Editing a minibinder against phytanoyl-CoA dioxygenase

The target was phytanoyl-CoA dioxygenase from Pleurocapsales.

Target sequence: MFLIARLPLGRKLGELLYSDRDITQKQNYYGKKVSSIFKDIDSEIAVKLIKKDGYYLGLQLSQSILKEILEYAHTANISIDGKRGFEFKYSDKNQATKQYNYQIITANYLAVNSECLAMQKLNNDPKLREIATKYLGKEPVLVRSQMGWTFVGSKQAYAQKGEIGIPTLRFHYDLDDYRALKFFFYLTDVDSLSGSHRCVAGSHKKRKLLHYLVRSQSDQKIADYYGLESIVNICGRAGFGFAEDPFCFHRGSPPITAPRLMIQLEFALNNYGMWKL

Starting minibinder: MKKPLTPEEKEESIEDIADAIIELAIRSRELKDGIRDGTVNSPKMIRRRLFVMKLLAKVIVKKAKRL

The two are predicted to dock like this:
């Protein structure tokens, strides 16, 4: 039995990965068929669209799951930039800004996977695992499960962000030495001015040779090679979810009018075969 | 083909070089971290990562010579 493949960029999240793996093992240990939040989703159609476009826009959290996660989000501690020891509660954000003399752009719920039952149900949802298994070709491991805020901030604050674990202002794709599928869920209403995710349709299977070497590209270079019509701006109301192959070029957008709360889940394989396409 | 690059081609090439240098630095750090924490644990994995870094270095040099 081989070790869990740890992503280079996600090594600080090893505690979260262990927690997610324990949750997955517990579900498998009990052998129960767990009811899916996403009962009406046709996995074959979802997989076909992900293979074609690199993404699928058909997921929706139930109102009860959304409500429970939002109740957790409003009462639990949030860690500035995912750093332990720099915590605040959502209602205290302005006080925390003064206390730390720091414009808070990102913040994460470090304990959500152990403290929020609705998040645990989402992490163990059999439909999401079925879609990921069919897309990736074998049983994956849930290697990341995160929930966090991206807040409205100044241009200067955002210019200083763009490093690992923080929304970037450039098109990029994740590591190319493993295969993965991500699921994203908006927990706030998201339009083009409130932190929408953008991706480049088909870019997971159509690449300029240089793009296999250089994983981050400017907006202009993306538009020049793929065309503006290939750039998809993903918007939705709270509870909206989508799947994405992280080898698609993608980026976040700085929210201007309202902050964004978002979940991301990552299912991955051992990525020895990255050179096979 | 020895024709000088146009100003637009030079600007694009400079941006490509800068992006490739940054990428090479990121991949070097990822290799170091992966060896340190055991996620890169075979000669084959190391050779694959070094091969990509070698290609990046070659692209940087080739584009720089054209300026």
């Amino acid at each position: 039995m081989f070790l869990i493949a740890r992503l280079p960029l996600g090594r600080k999240l090893g505690e979260l990965l262990y927690s997610d793996r324990d949750i997955t093992q517990k579900q498998n240990y009990y052998g129960k068929k767990v009811s899916s939040i996403f009962k009406d989703i046709d996995s074959e159609i979802a997989v076909k669209l992900i293979k074609k476009d690199g993404y699928y826009l058909g997921l929706q959290l139930s109102q009860s799951i959304l409500k429970e996660i939002l109740e957790y989000a409003h009462t639990a501690n949030i860690s500035i930039d995912g750093k332990r020891g720099f915590e605040f509660k959502y209602s205290d954000k302005n006080q925390a800004t003064k206390q730390y003399n720091y414009q808070i752009i990102t913040a994460n719920y470090l304990a959500v996977n152990s403290e929020c039952l609705a998040m645990q149900k989402l992490n163990n949802d059999p439909k999401l695992r079925e879609i990921a298994t069919k897309y990736l070709g074998k049983e994956p491991v849930l290697v990341r499960s995160q929930m966090g805020w991206t807040f409205v901030g100044s241009k200067q604050a955002y210019a200083q962000k763009g490093e690992i674990g923080i929304p970037t202002l450039r098109f990029h794709y994740d590591l190319d030495d493993y295969r993965a599928l991500k699921f994203f869920f908006y927990l706030t209403d998201v339009d083009s001015l409130s932190g929408s995710h953008r991706c480049v349709a088909g870019s997971h299977k159509k690449r300029k040779l240089l793009h296999y070497l250089v994983r981050s590209q400017s907006d202009q270079k993306i538009a020049d090679y793929y065309g503006l019509e290939s750039i998809v701006n993903i918007c939705g109301r709270a509870g909206f979810g989508f799947a994405e192959d992280p080898f698609c070029f993608h980026r976040g957008s700085p929210p201007i009018t309202a902050p964004r709360l978002m979940i991301q889940l990552e299912f991955a394989l051992n990525n020895y075969g990255m050179w096979k396409l | 083909m020895k024709k000088p690059l146009t100003p637009e081609e030079k600007e694009e090439s400079i941006e490509d070089i800068a992006d490739a240098i940054i990428e090479l630095a990121i991949r070097s750090r990822e290799l170091k971290d992966g060896i340190r924490d055991g996620t890169v644990n075979s000669p084959k994995m190391i050779r694959r990562r070094l091969f990509v870094m070698k290609l990046l270095a070659k692209v940087i040099v080739k584009k720089a010579k054209r300026l």

All structures and outcomes here were computed from a model of the interface, and none was measured.

Round 1 put alanine in place of Lys44 and isoleucine in place of Val52, both in the binder's second helix. Computed binding went up. Val52 had only grazed the target's Leu213, whereas isoleucine, larger by one carbon, packed against it in a shifted pose. Position 44 had no steady target contact before or after. Better hydrophobic packing was a plausible cause, although neither edit was tried alone. Both entered the parent sequence, the best design so far and the basis for the next round.

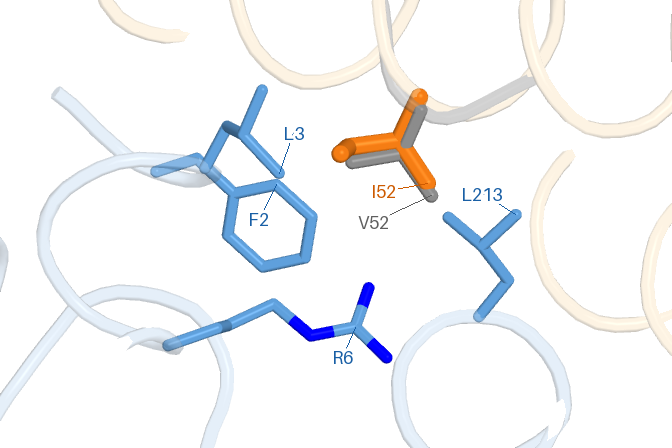
Isoleucine (orange) in place of Val52 (gray), with target residues Phe2, Leu3, Arg6 and Leu213 in blue and the old binder laid onto the new pose. Each close-up shows one of several predicted models, with close polar atoms joined by dashes; the text goes by what most predictions agree on, which may be fewer bonds.

Round 2 tried tyrosine in place of Ile52, and the variant scored far below the parent sequence. Tyrosine still lay against the target's Leu213, but the pose moved. Binder Met45 left target Tyr272, and binder Arg49 lost its salt bridge to target Asp177, while a new bridge joined binder Glu12 to target Lys208. The large polar ring probably fitted this site less well than a compact aliphatic group. Isoleucine stayed.

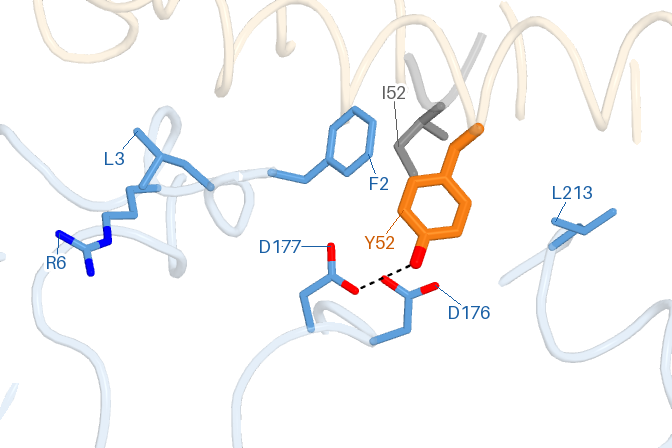
Tyrosine in place of Ile52, with target residues including Asp176, Asp177 and Leu213.

Round 3 combined arginine in place of Ile14, in the first helix, with phenylalanine in place of Arg48 and leucine in place of Phe51, in the second. The result was a poorer predicted binder and was set aside. None of the replaced residues had a steady target contact in the parent sequence, and of the new ones only Phe48 brushed the target, at Ile4. The binder shifted, and its Asp16 no longer packed against target Leu210. The loss could not be assigned to any one edit.

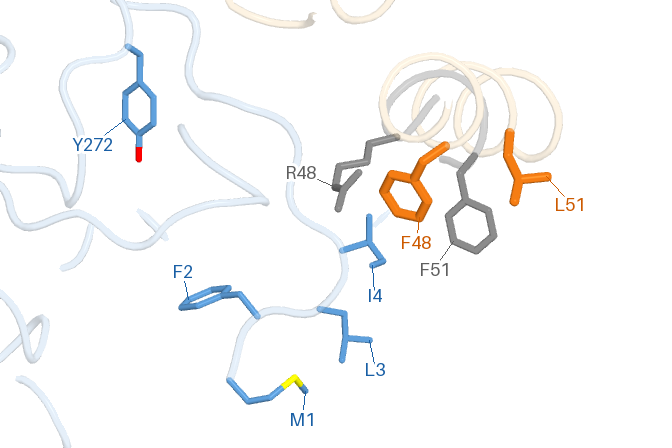
Phenylalanine in place of Arg48 and leucine in place of Phe51, with target residues including Leu3, Ile4 and Tyr272.

In round 4, asparagine in place of Phe51 gave a predicted loss. Neither side chain held a steady contact with the target, yet the pose changed and the neighbouring Ile52 came away from target Leu213. Asparagine is polar and a poor helix former, so it may have unsettled the helix that presented Ile52. Phe51 was retained.

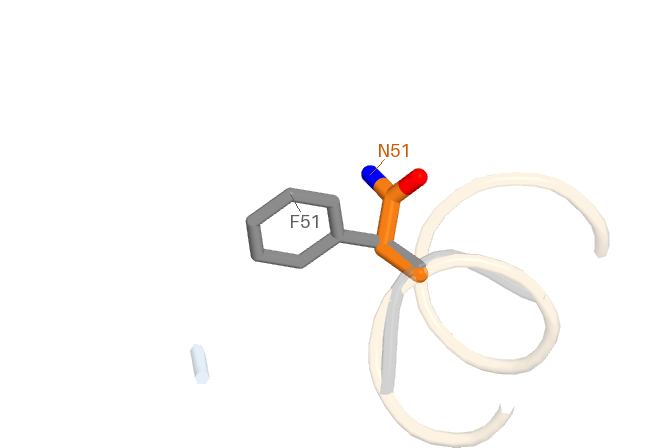
Asparagine in place of Phe51, with the old binder laid onto the new pose.

With lysine in place of Arg49, round 5 left computed binding about the same. Arginine had formed a salt bridge from the second helix to target Asp177, which lysine only just reached. Keeping a positive charge near that carboxylate may have been enough, even without a steady bridge. The parent sequence kept arginine.

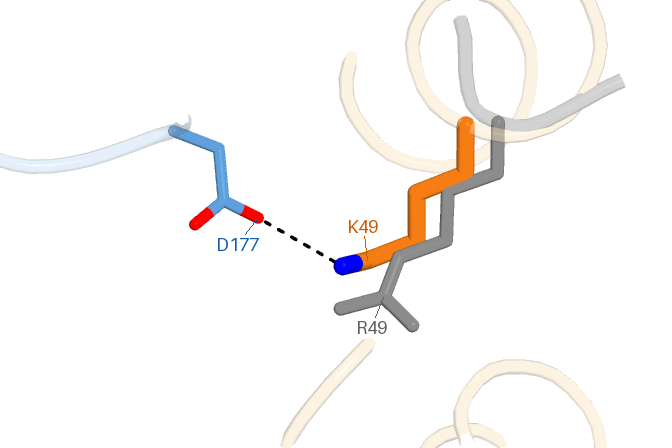
Lysine in place of Arg49, beside target Asp177.

Round 6 put tyrosine in place of Arg49, making the design less likely to bind, by the model. The bridge to target Asp177 disappeared and tyrosine found no steady partner, although binder Arg48 met target Tyr18 in the altered pose. Taken with the lysine result, this suggested a preference for positive charge at position 49. The edit was dropped.

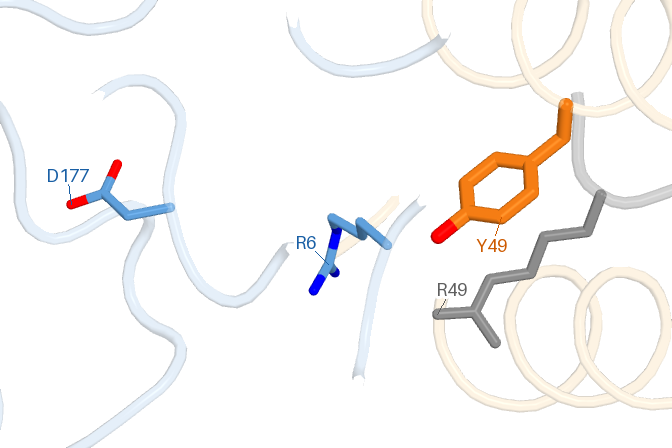
Tyrosine in place of Arg49, with target Arg6 and Asp177.

Round 7 paired threonine in place of Glu30 with tyrosine in place of Ile52, and computed binding fell sharply. Glu30, in the first helix, had bridged to target Arg215 while lying near the like charge of target Asp176. Threonine engaged neither, and Tyr52 remained against target Leu213. Because that tyrosine had caused a large predicted loss alone, the cost of removing Glu30 remained unknown. Neither edit was kept.

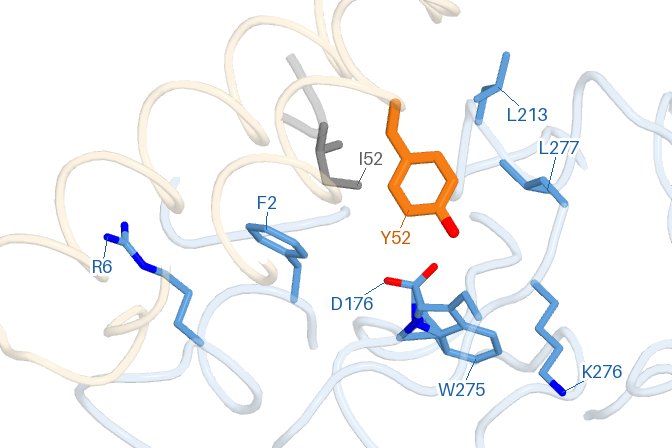
Tyrosine in place of Ile52, with target residues including Asp176, Leu213 and Trp275.

Aspartate in place of Glu23, in round 8, produced a far poorer predicted binder. From the first helix, glutamate had packed against target Val214 and Arg215, making both a salt bridge to that arginine and a hydrogen bond to its backbone. With aspartate, the model could not place the binder with confidence. Aspartate has the same charge but one methylene fewer, so reach seemed to matter here. Glu23 stayed.

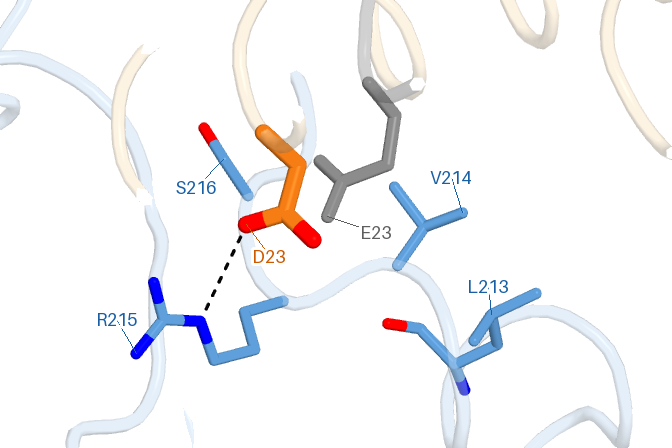
Aspartate in place of Glu23, with target Leu213, Val214, Arg215 and Ser216.

Round 9 introduced serine in place of Glu12, early in the first helix, and scored above the parent sequence. Glutamate had no steady target partner, whereas serine hydrogen-bonded to target Lys221, with a backbone hydrogen bond as well. As the pose shifted, binder Glu15 gained a hydrogen bond to target Ser218, and binder Ile52 lost its packing on target Leu213. The small polar side chain may have let this end of the helix approach more closely. Ser12 was carried forward.

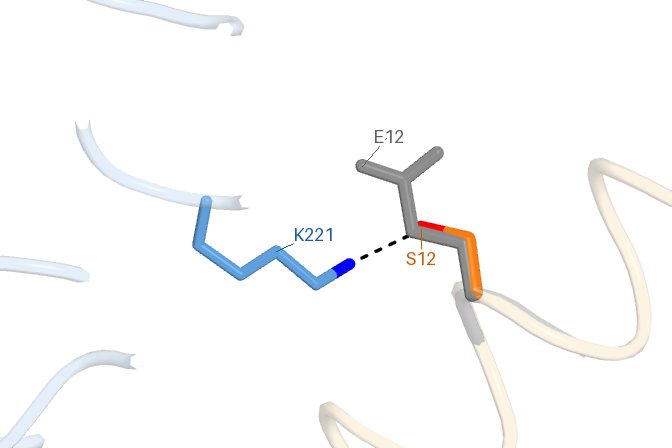
Serine in place of Glu12, beside target Lys221, with the old binder laid onto the new pose.

Round 10 made three edits in the second helix: tyrosine in place of Arg48, lysine in place of Arg49 and isoleucine in place of Met53. Together they gave a predicted gain. Arg48 had rested on target Leu277, while tyrosine hydrogen-bonded to target Tyr212. Arg49 had by now no steady contact, and lysine restored the bridge to target Asp177. Position 53 had no lasting partner in either form. In the new pose, binder Ile52 returned to target Leu213, and binder Arg27 gained a hydrogen bond to the backbone of target Tyr212. The added contacts may have seated the helix better, but no single edit could take the credit. All three joined the parent sequence.

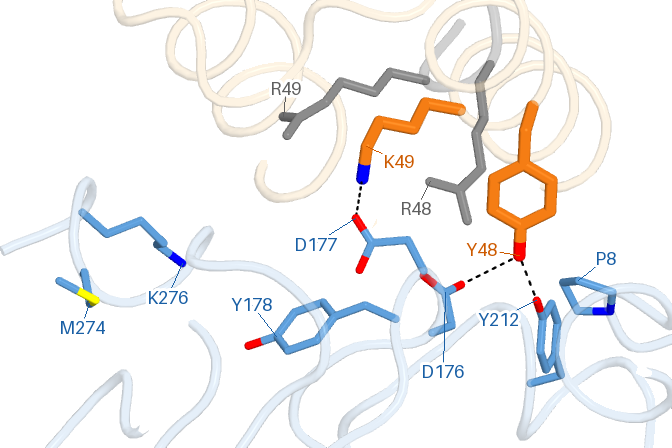
Tyrosine in place of Arg48 and lysine in place of Arg49, with target residues including Asp176, Asp177 and Tyr212.

In round 11, leucine in place of Val40, in the loop between the helices, scored about level with the parent sequence. Neither residue touched the target steadily. Elsewhere, binder Tyr48 gained a hydrogen bond to the backbone of target Leu7 and binder Phe51 met target Leu3, while binder Leu56 left target Leu213. These changes may have offset one another. Valine remained.

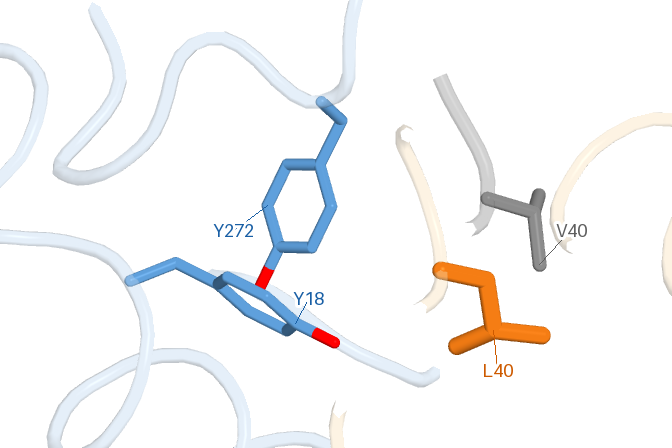
Leucine in place of Val40, with target Tyr18 and Tyr272.

Round 12 brought proline in place of Asp19, aspartate in place of Glu23 and methionine in place of Lys49. By the model, this variant was far less likely to bind, and no reliable pose emerged. The old residues had formed salt bridges to target Arg170, Arg215 and Asp177, respectively. Proline tends to break helices and methionine carries no charge, but Asp23 alone had already caused a large predicted loss, so their contributions were uncertain. All three were discarded.

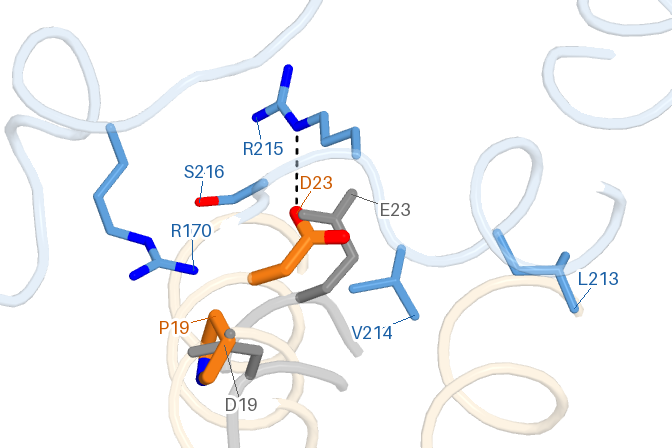
Aspartate in place of Glu23 and proline in place of Asp19, with target residues including Arg170, Val214 and Arg215.

Round 13 put asparagine in place of Asp16 and methionine in place of Ala20, both in the first helix. Computed binding went down steeply. Asp16 had packed against target Leu210 and bridged to target Lys221, whereas neutral asparagine offered only a hydrogen bond to that lysine. Methionine packed against target Val214, which alanine had scarcely reached. Binder Asp19 gained a bridge to target Lys221, but binder Ser12 and Glu15 lost their hydrogen bonds to the target. Lost charge, added bulk or both could have been responsible, and neither edit was adopted.

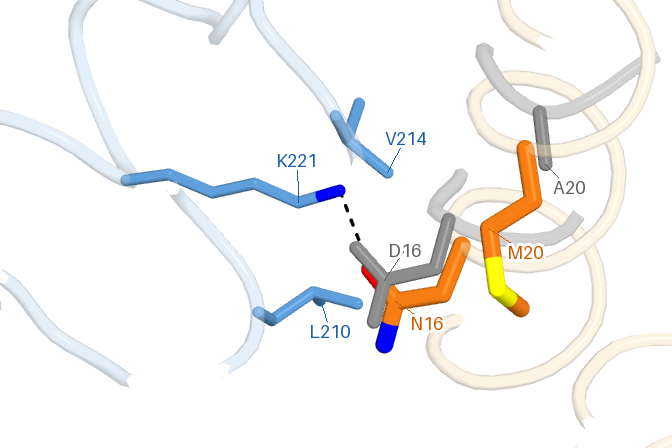
Asparagine in place of Asp16 and methionine in place of Ala20, with target Leu210, Val214 and Lys221.

Methionine in place of Glu23 and tryptophan in place of Arg27, in round 14, gave a large predicted loss. Methionine packed against target Ile166, Val214 and Arg215 but could not replace glutamate's polar bonds. Arg27 had bridged to target Asp176 and hydrogen-bonded to the backbone of target Tyr212 and Leu213, while tryptophan held no steady contact. The pose moved, and although binder Arg29 found the backbone of target Ile164, binder Glu30, Tyr48 and Lys49 lost their polar links. Hydrophobic bulk appeared a poor substitute for this charged pair, and the parent sequence stood.

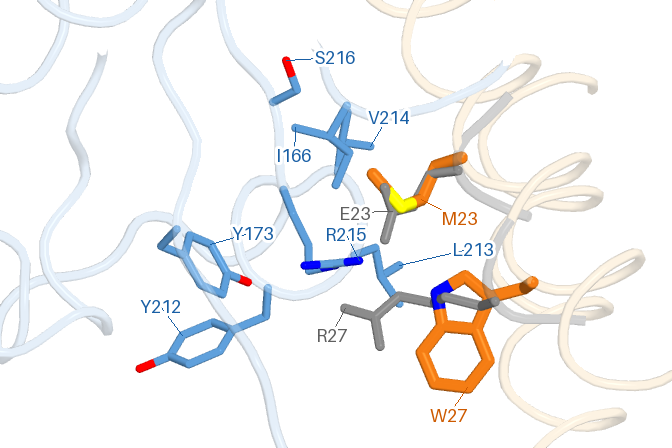
Methionine in place of Glu23 and tryptophan in place of Arg27, with target residues including Ile166, Tyr212, Val214 and Arg215.

Round 15 tried lysine in place of Leu56, in the second helix, and scored far below the parent sequence. Leucine had lain against target Leu213, and the variant could not be positioned with any certainty. A likely reason was the cost of placing a charge against a hydrophobic side chain. Leu56 was kept.

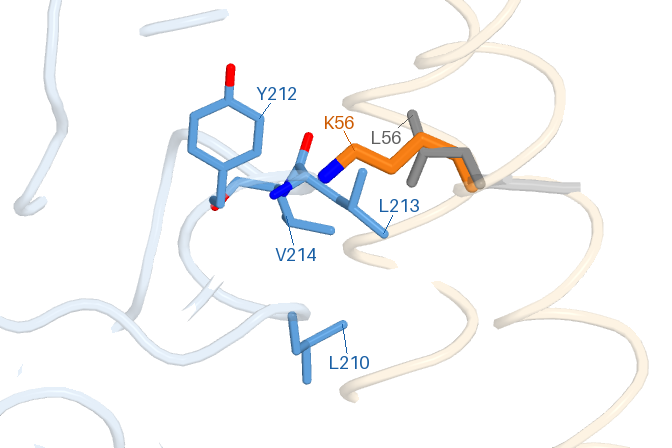
Lysine in place of Leu56, laid onto the earlier design's pose, with target Leu210, Tyr212, Leu213 and Val214.

The best design was the one from round 10, a far better predicted binder than the start. Its accumulated edits were Ser12, Ala44, Tyr48, Lys49, Ile52 and Ile53, and its interface was modelled with confidence.

Final minibinder: MKKPLTPEEKESSIEDIADAIIELAIRSRELKDGIRDGTVNSPAMIRYKLFIIKLLAKVIVKKAKRL

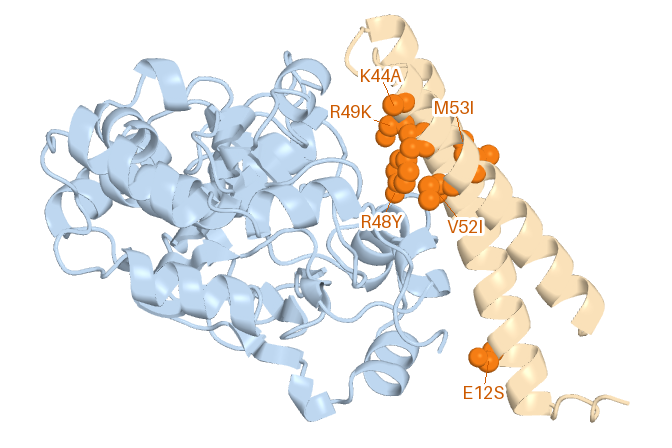
The final complex, with the target pale blue, the binder pale orange and side chains that differ from the start as orange spheres.

Against this target, the predictions favored a polar, charged face on the binder's first helix. At its centre were a full-length glutamate at 23 for target Arg215 and an arginine at 27 for target Asp176 and the backbone of target Tyr212 and Leu213. Serine was preferred to glutamate at 12, beside target Lys221. Acidic residues at 16, 19 and 30 paired with target Lys221, Arg170 and Arg215, although these three, like Arg27, were never edited alone.

On the second helix, the predictions favored aliphatic side chains around target Leu213, supplied by Ile52, Leu56 and the unedited Leu55. They also favored a positive charge at 49 for target Asp177, retention of Phe51 and, as part of a combined edit, tyrosine at 48 for target Tyr212. The clearest things to avoid were a shorter acid at 23, tyrosine at 49 or 52, asparagine at 51 and lysine at 56, along with combinations that removed the first helix's interface charges while adding hydrophobic bulk.